Nanobody substitutions against a WGR domain-containing protein

An isoleucine on a strand of the target, a WGR domain-containing protein from Alphaproteobacteria, is touched by the framework, CDR2 and CDR3 of the starting nanobody at once. Around it, aromatic and aliphatic side chains mix with charged ones. All structures and effects described here come from computation, and none from experiment.

Target: MDILISYDIADGNPDAHEPLLTAAEKEGLLYVWKGANYVNRLPNTTLWGIFDSAEAANEAFDRALKKVGRDLGYTVKLEKRATTPMGSSLVTSDTRKKPETR

Starting nanobody: EVQLLESGGGEVQPGGSLRLSCAASGFTFSDNPMSWYRQAPGKQREWVSVILPTGNASYAESVKGRFTISRDNAKNTLYLQMSSLRAEDTAVYYCAKPKALGVRPDDLEGYYWGQGTLVTVKP

In silico complex, binder last:
């Protein structure tokens, strides 16, 4: 099922927000959403992916968070997280790209 | 050029098993999530399963516990082990690669497709 995660993490030095996007992507949590013609950047605190459950998505997120903490040398604090199955979805973004093969 | 070639389809009795394969080329297989879809006669193509580059997998509810997706990155091959097959599983099965990061399962135009392999579960 498609799962959406909205989250806040504490600020830290070095910054954890950008590294989390890369680590989460490896766990199947994506910061982009493909519309009809463009790949759209989601809000900075929003990820989505295909998981068996909201709990499976949270476990993937937790693995990404721990990896970032190891890479940066401190525990990245999760302040807030909301995780829900997705329904019909609309995405509006000012940051879009045409699709390309990865 | 992305190419996907499914094989392993055939006829089977209810409760039987089959293993499907998909040979992939034209892209970095190990970097991409890979999916299986199926299309029964007169129905829309539907998502069955996905496997991430990490090996983590997810399944449609109708196949959980009966189907297992797997991948061999060294051989550029995607697999679907089907067990406890039912008449409702009769369909053409397709291997799929997303065209971009962020493609949704229901956005069928967002995928490259193979030719499909037919699975028939006899009534």
């Amino acid at each position: 099922m498609d799962i959406l995660i909205s989250y806040d993490i504490a600020d830290g030095n070095p910054d954890a927000h950008e590294p989390l996007l890369t680590a989460a992507e490896k766990e199947g949590l994506l910061y982009v959403w493909k519309g009809a013609n463009y790949v759209n950047r989601l809000p900075n605190t929003t990820l989505w992916g295909i998981f068996d459950s909201a709990e499976a998505a949270n476990e993937a997120f937790d693995r990404a968070l721990k990896k970032v903490g190891r890479d940066l040398g401190y525990t990245v604090k999760l302040e807030k997280r909301a995780t829900t199955p997705m329904g019909s979805s609309l995405v509006t973004s000012d940051t879009r790209k045409k699709p390309e093969t990865r | 050029e992305v190419q996907l070639l499914e094989s392993g389809g055939g006829e089977v009795q209810p409760g039987g098993s089959l293993r499907l394969s998909c040979a992939a080329s034209g892209f970095t297989f190990s970097d991409n999530p890979m999916s299986w879809y199926r299309q029964a006669p007169g129905k829309q193509r539907e998502w069955v399963s996905v496997i991430l580059p990490t090996g983590n997998a997810s399944y449609a509810e109708s196949v959980k516990g009966r189907f297992t997706i797997s991948r061999d990155n060294a051989k550029n091959t995607l697999y679907l082990q089907m067990s406890s097959l039912r008449a409702e599983d009769t369909a053409v099965y397709y291997c799929a690669k997303p065209k971009a990061l962020g493609v949704r399962p229901d956005d069928l135009e967002g995928y490259y497709w193979g030719q499909g392999t037919l699975v028939t579960v006899k009534p």

Numbering runs sequentially along each chain, without an antibody scheme. Each mutant is made from and compared with the reference, the best design so far, which is initially the starting nanobody.

The first mutant combines T54A in CDR2 with R104P in CDR3, and predicted affinity is far lower. In the reference, T54 only grazes target K26, while R104 lies against target W33 and W48 and hydrogen-bonds to the K34 backbone. The mutant cannot be placed reliably. Proline lacks arginine's reach and may distort the loop, but the pair does not separate the two effects.

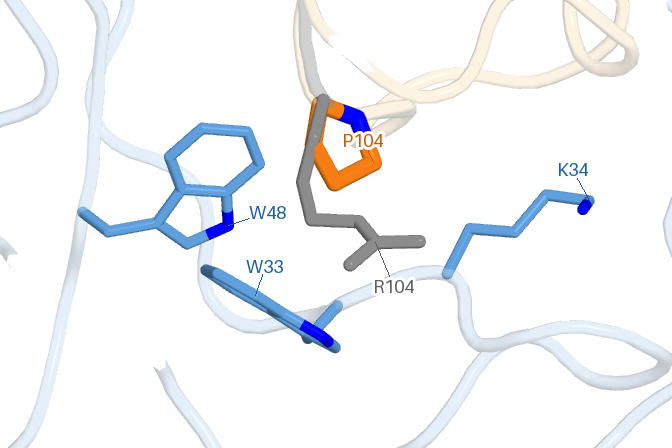
R104P, laid onto the earlier pose, near target W33, K34 and W48, with the old side chain gray, the new one orange and target residues blue. In every panel, a dashed line is a polar contact in that particular model; the description keeps to bonds found in a majority of the models.

With T54A alone, the modelled interaction gets weaker. No dependable pose emerges, and threonine's faint contact with target K26 does not explain the loss. The drop is smaller than for the pair, which suggests that R104P has a cost of its own.

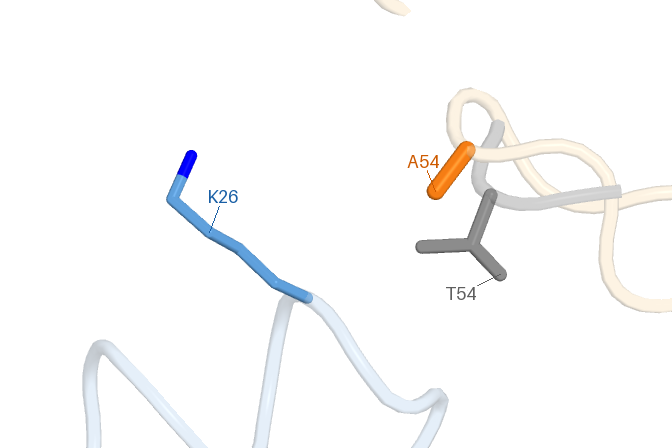
T54A beside target K26.

L101N, in CDR3, is predicted to destabilize the complex greatly. Leucine rests on target E25, L30 and V32, whereas the asparagine mutant has no trustworthy placement. A polar amide of similar size is probably a poor partner for the aliphatic side chains of this patch.

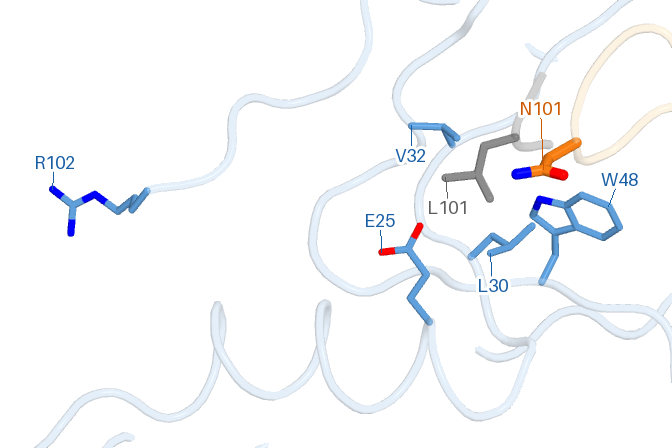
L101N with target E25, L30, V32 and W48.

P105M, also in CDR3, gives higher predicted affinity and becomes the reference. Proline touches target D2 and I50. Methionine keeps I50, reaches target M1 and hydrogen-bonds to D2 through its backbone. A longer, flexible side chain and a backbone freed from the proline ring may both help. Elsewhere, binder R104 gains a salt bridge to target D2 and binder N56 a hydrogen bond to target E27, although binder D107 loses its salt bridge to target K34.

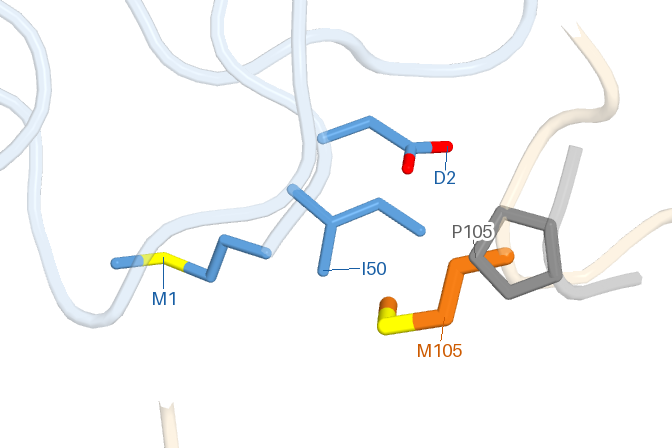
P105M with target M1, D2 and I50.

The CDR2 substitution S58G weakens the modelled interaction. Serine sits against target F51 in the reference, and with glycine the binding geometry is uncertain. Removing the side chain may cost that packing and also loosen the backbone.

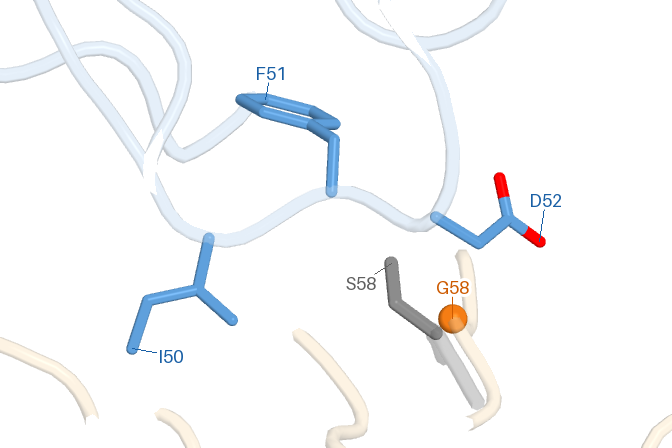
S58G near target I50, F51 and D52.

For R104E, predicted affinity is far lower. In this reference, arginine packs against target D2, W33, W48 and M86, forms the salt bridge with D2, and hydrogen-bonds to S89 and the G87 backbone. The mutant yields no reliable pose. Losing that network while bringing a negative charge toward target D2 is a plausible cause.

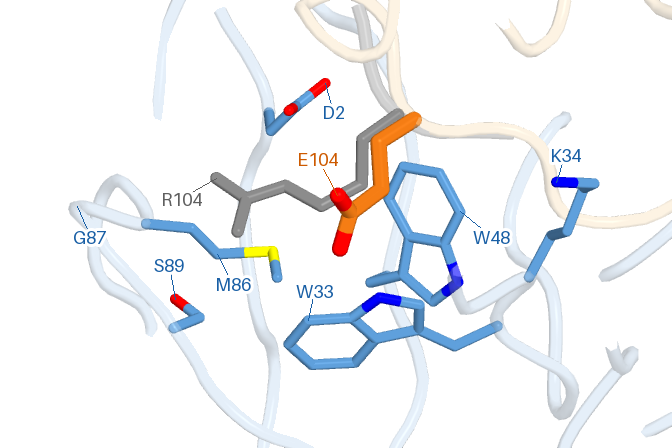
R104E, laid onto the earlier pose, among target D2, W33, W48, M86, G87 and S89.

L52Y, in CDR2, is predicted to stabilize the complex and is carried forward. Leucine contacts target G28. Tyrosine covers both E27 and G28 and hydrogen-bonds to the target backbone at I50, so a ring with a polar tip seems to suit this spot. Binder P53 and T54 also engage target K26, through packing and hydrogen bonds respectively, while the salt bridge from binder K64 to target D52 is among the contacts lost.

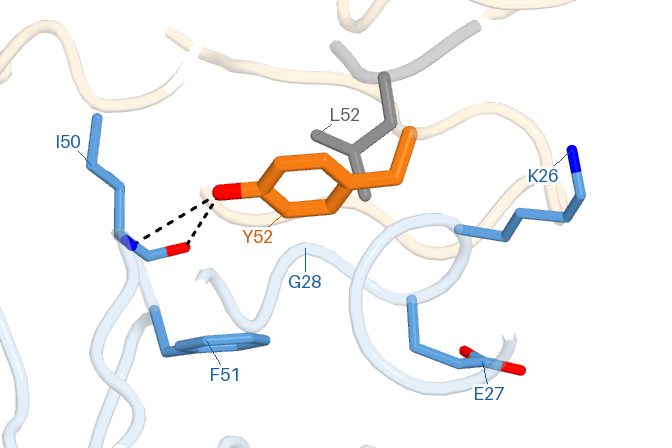
L52Y with target K26, E27, G28 and I50.

R104D leaves predicted affinity about the same, and the reference stands. Arginine by now simply lies against target W33 and W48. Aspartate keeps W33 but sits near the like charge of target D2, while binder S58 and K64 gain polar contacts with target D52 that may compensate. The contrast with R104E could reflect the changed background, where arginine has less to lose, as well as the shorter side chain.

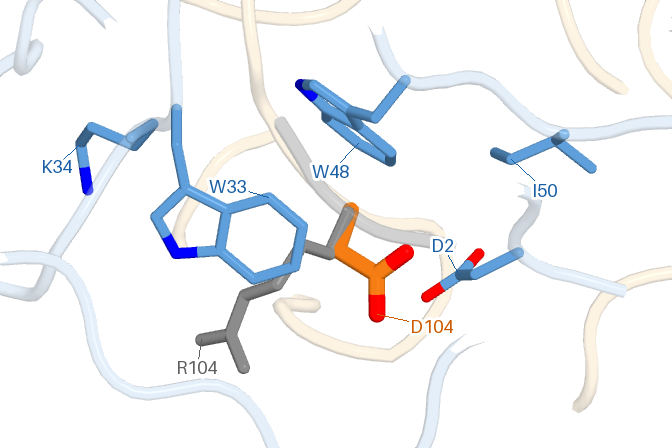
R104D with target D2, W33 and W48.

Pairing V50Y in CDR2 with V103D in CDR3 makes the modelled interaction much weaker. The valines pack against target I50 and K34 respectively, and the mutant has no credible docked arrangement. Tyrosine may be too bulky, and aspartate may replace nonpolar packing poorly even beside a lysine, but neither is tested alone.

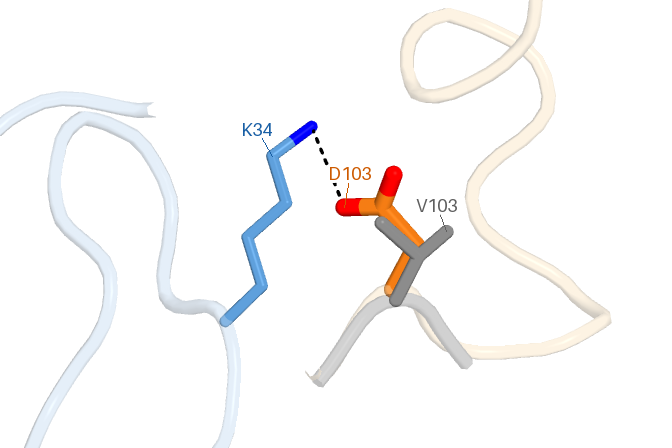
V103D beside target K34.

G102Q, in CDR3, lowers predicted affinity. Glycine makes a backbone-to-backbone hydrogen bond with target K34. Glutamine gives this up for packing against target L30, W48 and I50, and binder A100 loses touch with target P99. The backbone pairing probably depends on a close approach that glycine permits most easily.

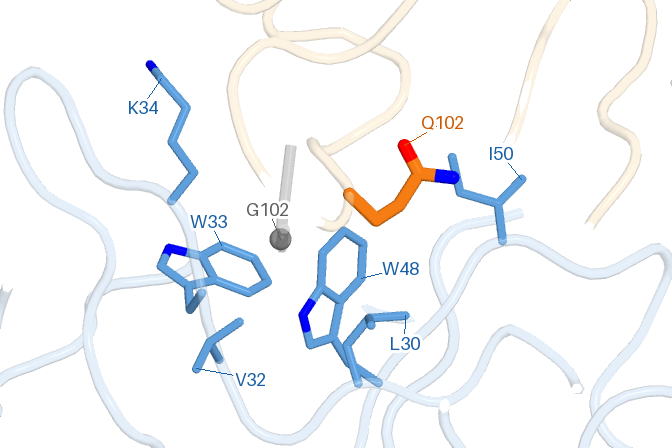
G102Q with target L30, K34, W48 and I50.

Together, Y59K in CDR2 and G102Y are predicted to destabilize the complex severely. The backbone hydrogen bond from binder Y59 to target D52 dwindles to a glancing contact with lysine. Y102 touches target V32, K34 and V39 and hydrogen-bonds to the E100 backbone, but the backbone pairing with K34 is again missing, and binder L101 loses target V32. This fits a preference for glycine, though Y59K may share the blame.

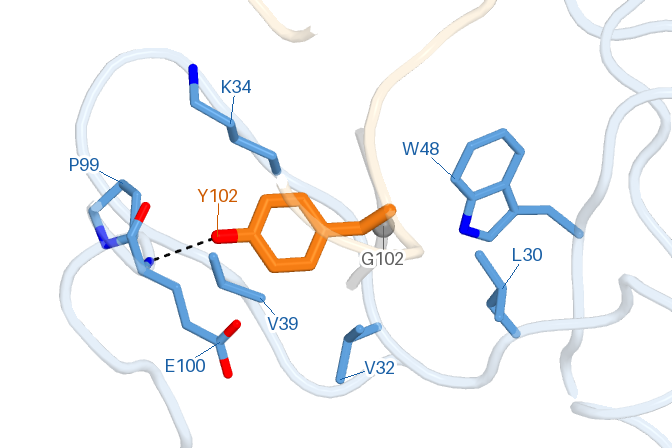
G102Y with target V32, K34, V39 and E100.

The mutant carrying S58E and the CDR3 substitution A100Y has far lower predicted affinity. Glutamate retains serine's contacts with target F51 and the D2-distant D52 backbone, and tyrosine adds target K34 and E100 to alanine's contact with P99. However, binder P53 and T54 lose contacts with target K26, and binder N56 loses its bond to the target E27 backbone. That loosening of CDR2 may outweigh the added packing, with neither substitution singled out.

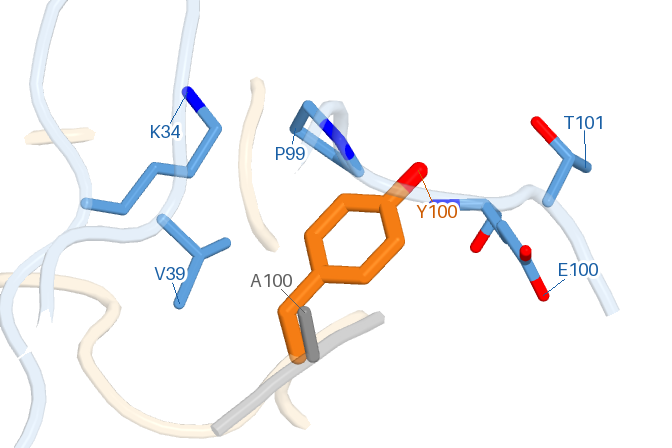
A100Y with target K34, P99 and E100.

With N56E in CDR2, the modelled interaction gets weaker. Asparagine hydrogen-bonds to target R63 and the E27 backbone. Glutamate packs against R63 and forms a salt bridge with it, but binder P53 and T54 lose contacts along target K26 and E27. The new ion pair apparently fails to repay the disturbance to its neighbours.

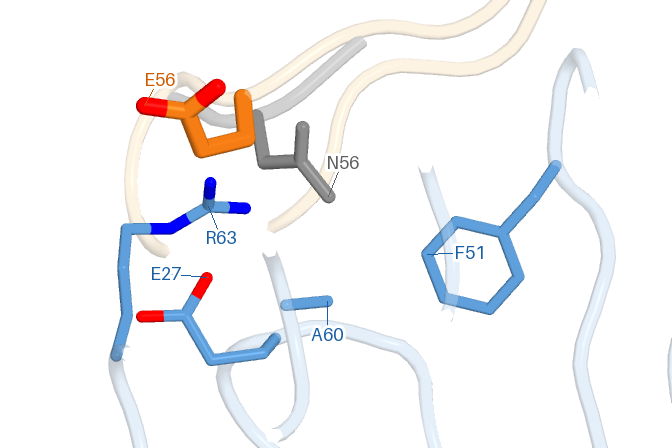
N56E with target E27 and R63.

T54A, made on the present reference, strengthens the modelled interaction and is kept. Threonine here packs against and hydrogen-bonds to target K26 and E27. Alanine preserves the packing and the backbone-to-backbone bond with K26 while shedding the other hydrogen bonds. Binder N56 gains packing on target E27 but loses R63, and binder S58 gains contacts with target I50 and D52. The same substitution is unfavorable in the starting nanobody, so its effect depends on P105M, L52Y or both, perhaps because a small side chain fits better once the loop lies against the helix.

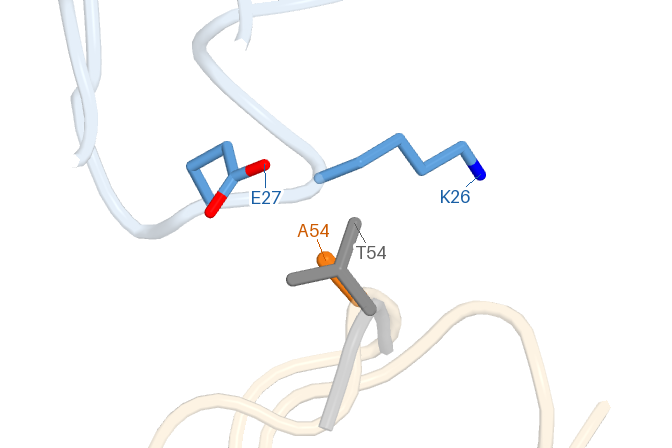
T54A with target K26 and E27.

D31S in CDR1 together with S58Y raises predicted affinity, and both enter the reference. D31 has a salt bridge to target K26, whereas serine makes no lasting contact. At position 58, serine touches target I50 and F51 and hydrogen-bonds to D52; tyrosine spreads over F51, D52 and A56 and hydrogen-bonds to R63. Binder M105 also regains its contacts with target M1 and D2. The ring's wider coverage is a possible explanation, but the gain belongs to the pair.

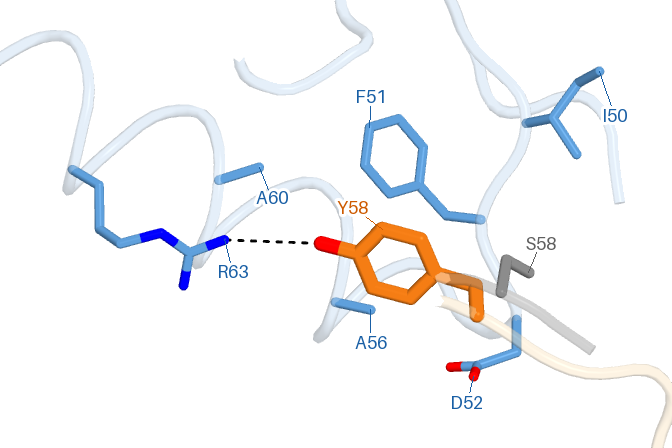
S58Y with target F51, D52, A56 and R63.

Y58S combined with A100E leaves the modelled interaction essentially unchanged, so neither is adopted. Serine gives up target A56 and R63, keeps F51 and hydrogen-bonds to D52 again. The binder's new glutamate extends alanine's contact with target P99 to V39 and the target's own E100, whose backbone it hydrogen-bonds. A loss and a gain may cancel, or both substitutions may matter little.

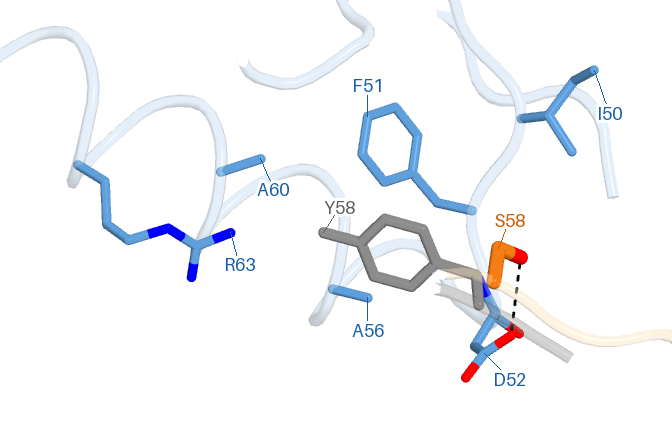
Y58S with target F51, D52, A56 and R63.

The best design overall carries D31S, L52Y, T54A, S58Y and P105M. Its predicted affinity is far higher than that of the starting nanobody, and its interface is modelled with confidence.

Final nanobody: EVQLLESGGGEVQPGGSLRLSCAASGFTFSSNPMSWYRQAPGKQREWVSVIYPAGNAYYAESVKGRFTISRDNAKNTLYLQMSSLRAEDTAVYYCAKPKALGVRMDDLEGYYWGQGTLVTVKP

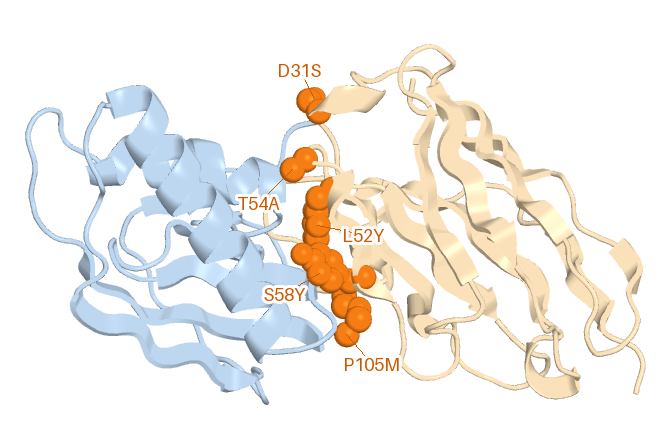
The final complex, with the target pale blue, the binder pale orange and side chains that differ from the start as orange spheres.

The predictions favor nonpolar cover for the target's hydrophobic surface: binder W47 and M105 on target I50, and binder L101 on target L30 and V32. In CDR3 they also favor glycine at 102, pairing with the target backbone at K34. Binder R104 lies on target W33 and W48, although aspartate is tolerated there once Y52 is present.

In CDR2, the preferred arrangement has tyrosine at 52 over target E27 and G28, alanine at 54 against target K26 when Y52 and M105 are in place, and a neutral asparagine at 56. Tyrosine at 58 suits the surface around target F51, with serine a workable alternative alongside A100E.

The predictions argue against asparagine at binder position 101, large side chains at 102, glycine at 58, and glutamate at 56 or 104. Proline at 104 is suspect, and the pairs V50Y with V103D, Y59K with G102Y, and S58E with A100Y are strongly disfavored. Extra packing or a new salt bridge tends not to raise predicted affinity when it comes at the cost of backbone pairing with target K26 or K34.